# A nanobody against a Eubacteriales helix-turn-helix protein

The starting design is a nanobody (VHH) modelled against a helix-turn-helix protein from Eubacteriales. Every structure and binding outcome here comes from computation, and none from experiment.

Target sequence: MDASKIIKQIMIEKNLTVKDLAEKLEMQPQSLSNKLHRNSFSLNSFIKIIDVLDCDIQIVTRENHKIFK

Starting nanobody: EVQLVESGGGLVQAGGSLRLSCAASGFTVSSEDMYWYRQAPGKEREWVAAIFRSGTTRYADSVKGRFTISRDNSKNTVYLQMNSLKPEDTAVYYCNVLAESPGGRFAEYWGQGTQVTVSS

Residues are numbered sequentially along each chain, without an antibody numbering scheme.

The binder's CDR3 lies along a target helix, with Leu98 against target Lys5, Lys8 and Gln9, and Phe106 against target Lys8, Met11, Ile12 and Val18. Binder Gly104 and Arg105 hydrogen-bond to target Val18 and Asn15, respectively. Binder Tyr35, Tyr37, Asn96 and Glu108 surround target Lys5, while CDR2 and binder Asp33 and Glu100 meet target His37.

Each step makes replacements in the binder and is compared with the incumbent, the best design so far.

## 1. Phe52Tyr

Phe52Tyr is predicted to be advantageous and is carried forward. This CDR2 phenylalanine rests against target Asp2, His37 and Asn39. Tyrosine gives up His37 but hydrogen-bonds to the other two, suggesting that a ring with a polar tip suits these polar neighbours.

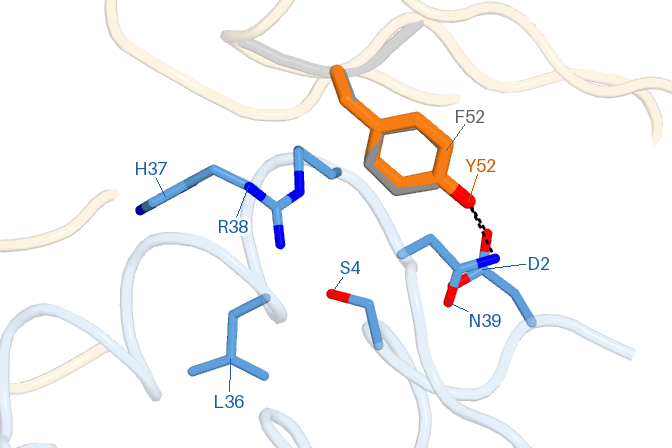
Phe52Tyr near target Asp2, His37 and Asn39, with the old side chain gray, the new one orange and the target's residues blue. Dashes in these pictures mark polar contacts in a single prediction; the text goes by what most predictions agree on, which may be fewer bonds.

## 2. Tyr35Phe, Tyr52Arg, Gly103Val, Phe106Gly

Together, these replacements rank far lower, and the model finds no reliable pose. They remove binder Tyr35's hydrogen-bonding hydroxyl and the rings at 52 and 106, any of which could matter.

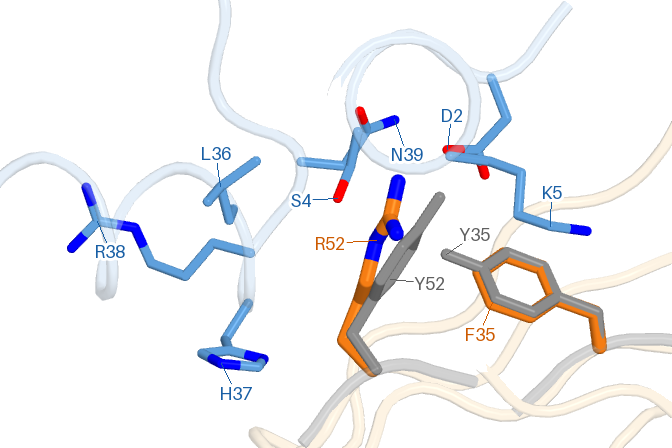
Tyr52Arg and Tyr35Phe, laid onto the earlier pose, near target Asp2, Lys5 and Asn39.

## 3. Tyr52Thr, Asn96Tyr, Gly104Leu

This variant is much less likely to bind, by the model, and its placement is uncertain. Threonine may be too short to reach target Asp2, and tyrosine may crowd target Lys5, the hydrogen-bond partner of binder Asn96.

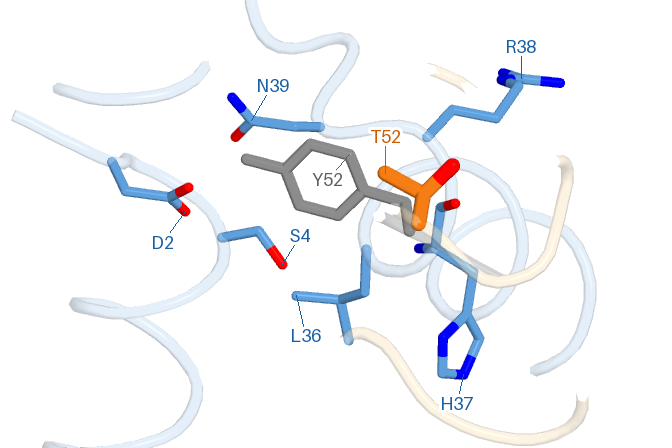
Tyr52Thr, laid onto the earlier pose, near target Asp2 and Asn39.

## 4. Thr56Ser, Glu100Leu, Gly103Ser, Ala107Gly

The combination is expected to hurt. Binder position 100 trades its hydrogen bond to target His37 for a glancing touch on target Val18. Binder Asp33 also leaves His37, and binder Tyr35 loses its bond to target Lys8. A new contact between binder Arg105 and target Asn15 apparently does not compensate.

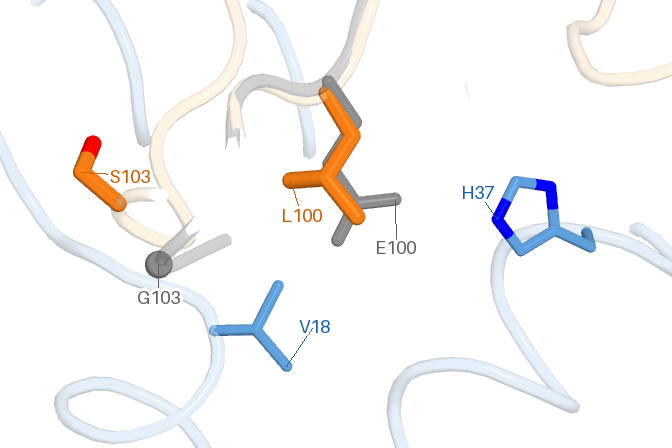
Glu100Leu and Gly103Ser, with target Val18 and His37.

## 5. Ala50Tyr, Tyr52Trp, Gly104Asp

This set ranks lower than the incumbent. Binder Trp52 bonds to target Asp2 but no longer to Asn39, while binder Asp104 retains the backbone bond to target Val18. Binder Asp33 loses target Lys8 and His37 and sits near the like-charged Asp2, a possible cost.

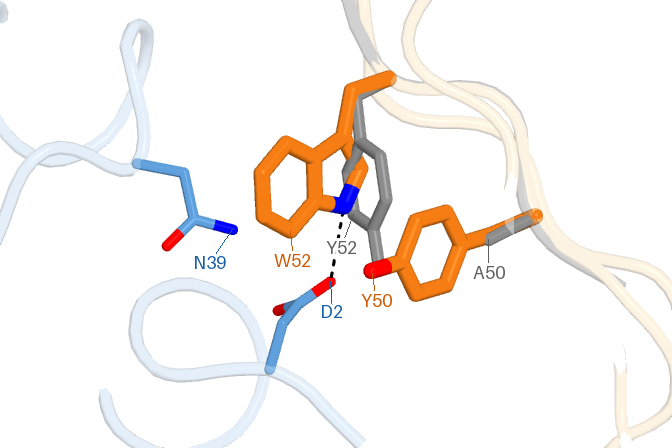
Tyr52Trp and Ala50Tyr near target Asp2 and Asn39, with the old binder laid onto the new pose.

## 6. Ala99Ile, Glu100Leu, Ala107Gly

These CDR3 replacements are expected to help, and all enter the incumbent. Binder Leu100 brushes target Val18 and Ser33, and binder Tyr35 gains a hydrogen bond to target Asp2. However, binder Asp33 loses its Lys8 salt bridge and His37 contacts, and binder Arg53 comes near the like-charged Lys8.

Step 4 shares Glu100Leu and Ala107Gly, so the difference lies in adding Ala99Ile or omitting the two serines. Ile99 has no stable target contact, and the contacts leave the gain largely unexplained.

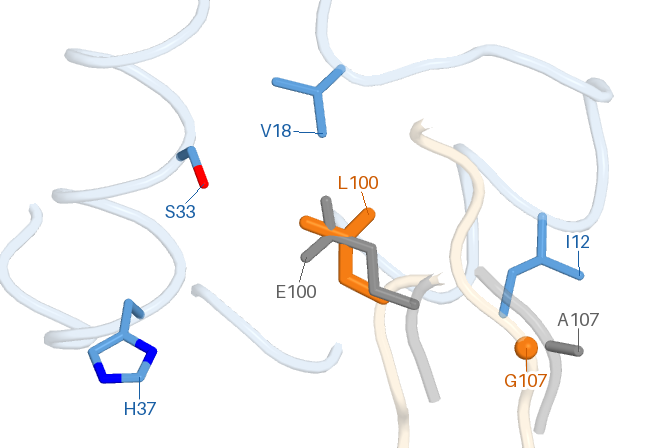
Glu100Leu and Ala107Gly, with target Ile12, Val18, Ser33 and His37.

## 7. Ser30Gly

Ser30Gly is predicted to be tolerated, ranking about level, and is not adopted here. Neither residue at this CDR1 position makes a lasting target contact.

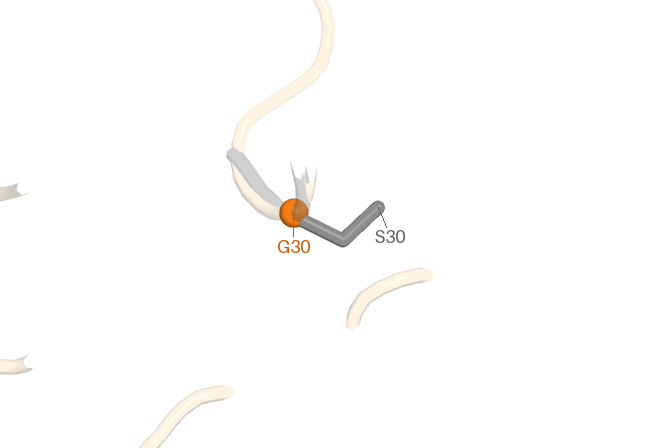
Ser30Gly, with no target residue close enough to draw.

## 8. Ser30Gly, Arg53Ser, Leu98Ile, Gly103Asp

With these replacements the nanobody is more likely to bind, by the model, and becomes the incumbent. Serine at binder 53 sacrifices arginine's hydrogen bond to target His37 but removes a positive charge near target Lys8. Binder Ile98 reaches target Gln9 as well as Lys5 and Lys8, while binder Asp103 only grazes target Thr17. Reduced repulsion and better packing are both plausible causes, but neither is isolated.

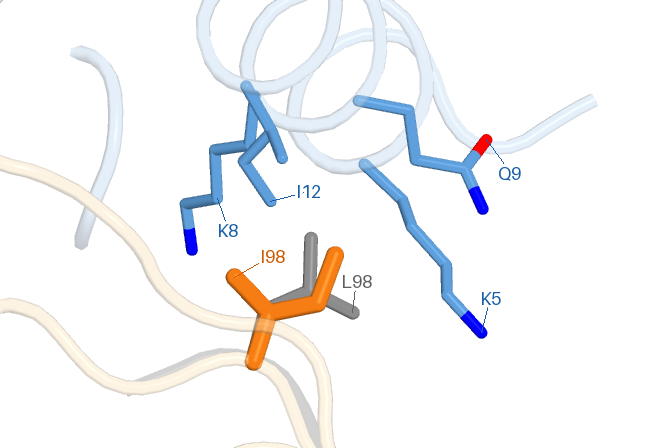
Leu98Ile beside target Lys5, Lys8, Gln9 and Ile12.

## 9. Tyr35Arg, Tyr52Ser, Asp103Asn, Phe106Leu

The group is predicted to be severely damaging, and no dependable pose emerges. Both binder tyrosines that bond to target Asp2 disappear along with the Phe106 ring, and arginine may bring positive charge near target Lys5.

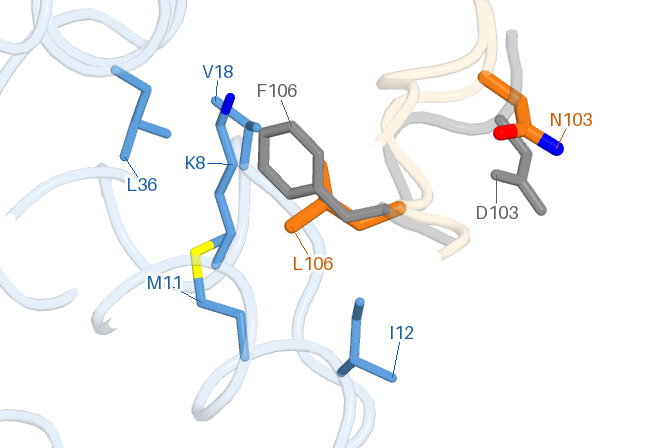
Phe106Leu and Asp103Asn, with target Lys8, Met11, Ile12, Val18 and Leu36.

## 10. Arg105Asn, Phe106Ile, Glu108Gly

This variant ranks far lower and cannot be placed with confidence. In the incumbent, binder Arg105 bonds to target Asn15, Glu108 bonds to target Gln9, and Phe106 covers a largely hydrophobic patch. The smaller side chains probably cannot maintain that reach.

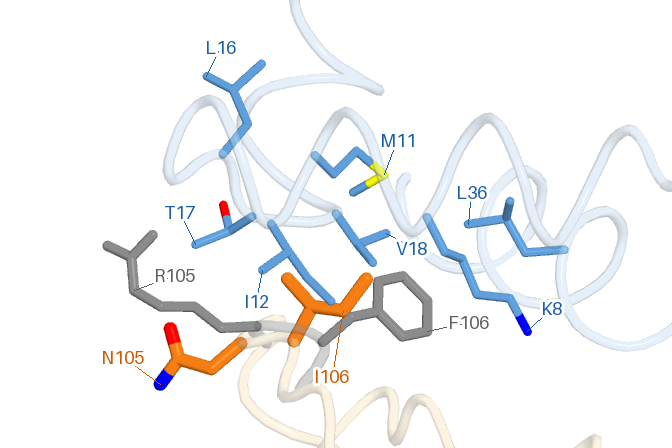
Phe106Ile and Arg105Asn, with target Met11, Ile12, Thr17 and Val18.

## 11. Tyr52Trp

Alone, Tyr52Trp is predicted to be tolerated, with no clear gain, so tyrosine stays. Tryptophan preserves the hydrogen bond to target Asp2 and lies against both Asp2 and Asn39, consistent with a preference for a ring that donates a hydrogen bond. This hints that step 5 suffered from its other replacements, although the incumbent has since changed.

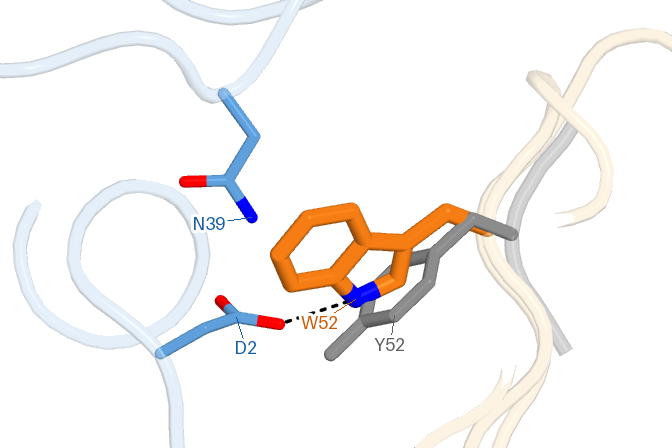
Tyr52Trp beside target Asp2 and Asn39.

## 12. Phe106Leu

Phe106Leu by itself is expected to hurt greatly. Phenylalanine spans target Lys8, Met11, Ile12, Val18 and Leu36, whereas leucine loses Val18 and Leu36. Binder Arg105 also loses its bond to the backbone of target Asn15, though binder Ile98 gains contact with Ile12.

Hydrophobicity alone seems insufficient, and the patch probably needs the ring's length and flat face. Losing that ring could also account for steps 2, 9 and 10.

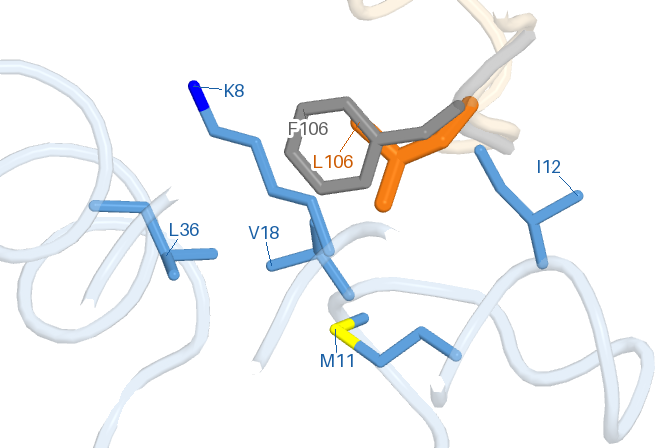
Phe106Leu among target Lys8, Met11, Ile12, Val18 and Leu36.

## 13. Tyr35Phe, Ser53Met, Ile98Thr, Gly104Tyr

By the model, this design is far less likely to bind. Binder Phe35 cannot hydrogen-bond to target Asp2. Binder Thr98 bonds to target Lys5 but loses its packing against Lys5 and Gln9, and binder Tyr37 lets go of Lys5.

These losses seem to outweigh binder Met53's contact with target His37 and a salt bridge from binder Glu108 to Lys5. The backbone bond at binder 104 survives.

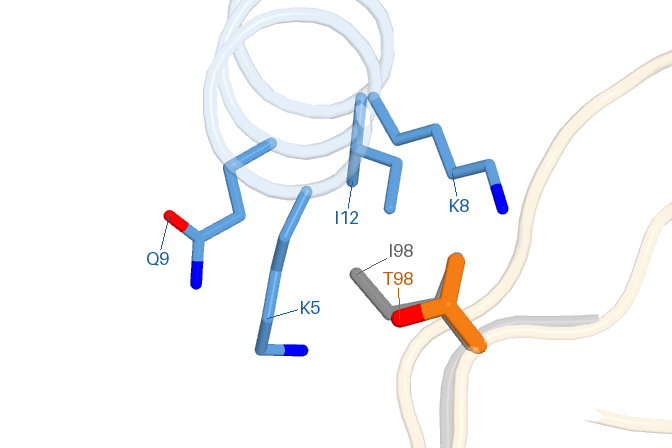
Ile98Thr beside target Lys5, Lys8, Gln9 and Ile12.

## 14. Asp33Pro, Tyr52Phe, Leu100Glu, Phe106Ser

These replacements are predicted to be highly damaging, leaving no trustworthy pose. Binder positions 52 and 100 revert to their starting residues, but step 12 makes the small, polar serine at 106 the leading suspect.

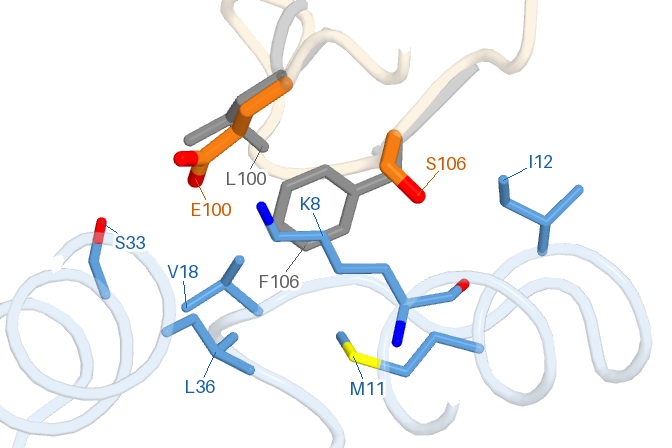
Phe106Ser and Leu100Glu, laid onto the earlier pose, near target Met11, Ile12, Val18 and Leu36.

## 15. Ser31Pro

Ser31Pro ranks about the same as the incumbent and is not kept. Both residues only skim target His37, so this CDR1 position probably contributes little.

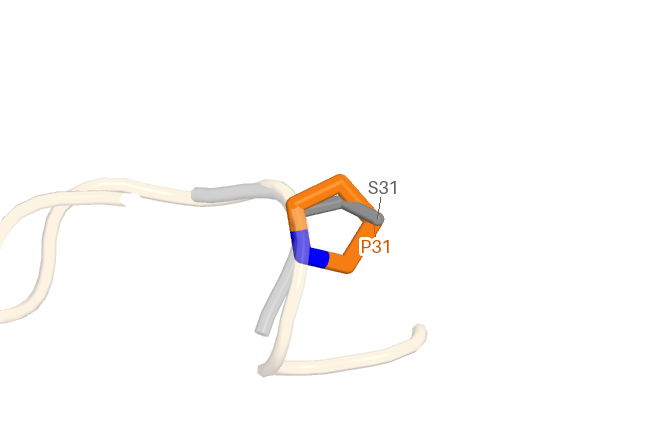
Ser31Pro, with no target residue near enough to be shown.

## 16. Tyr35Glu, Tyr52Leu, Leu100Ile

This combination ranks much lower. Binder Glu35 forms a salt bridge with target Lys5, but both tyrosine hydrogen bonds to target Asp2 vanish. Binder Leu52 makes no lasting contact, and Ile100 only brushes target Val18, where leucine sat snugly. The new charge pair appears to be a poor exchange.

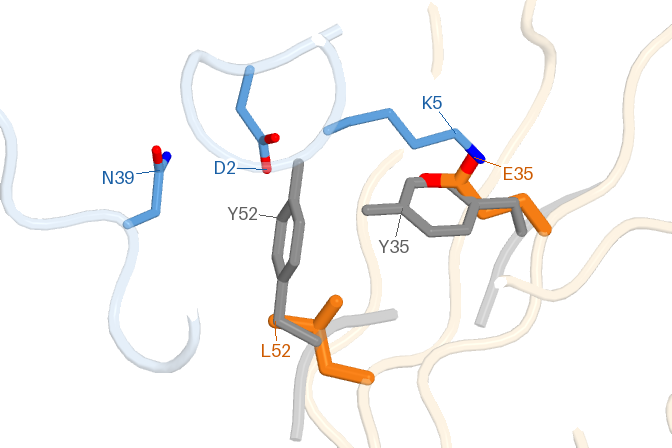
Tyr35Glu and Tyr52Leu near target Asp2, Lys5 and Asn39.

## The final design and the target's preferences

The best design comes from step 8 and carries Ser30Gly, Phe52Tyr, Arg53Ser, Leu98Ile, Ala99Ile, Glu100Leu, Gly103Asp and Ala107Gly. It ranks far higher than the start, with a confidently predicted interface.

Final nanobody: EVQLVESGGGLVQAGGSLRLSCAASGFTVGSEDMYWYRQAPGKEREWVAAIYSSGTTRYADSVKGRFTISRDNSKNTVYLQMNSLKPEDTAVYYCNVIILSPDGRFGEYWGQGTQVTVSS

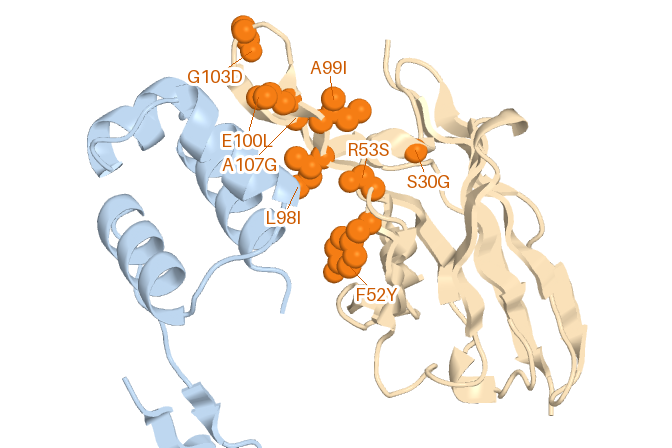
The final complex, with the target pale blue, the binder pale orange and side chains that differ from the start as orange spheres.

The predictions most clearly favor phenylalanine at binder 106, spanning target Lys8, Met11, Ile12, Val18 and Leu36. At binder 52, they favor tyrosine or tryptophan, which can hydrogen-bond to target Asp2.

Other preferences are less certain because they are never tested singly. Binder Tyr35 bonds to target Asp2, and binder Tyr37 and Asn96 bond to target Lys5. Aliphatic side chains at binder 98 and 100 lie against the target's helices. Binder Arg105 and Glu108 supply long polar side chains for target Asn15 and Gln9, and the backbone at binder 104 pairs with target Val18. Close contact with target His37 appears dispensable.

The predictions argue against shrinking Phe106 and, more tentatively, against removing the hydrogen-bond donors around target Asp2 or placing like charges beside target Asp2 or Lys8.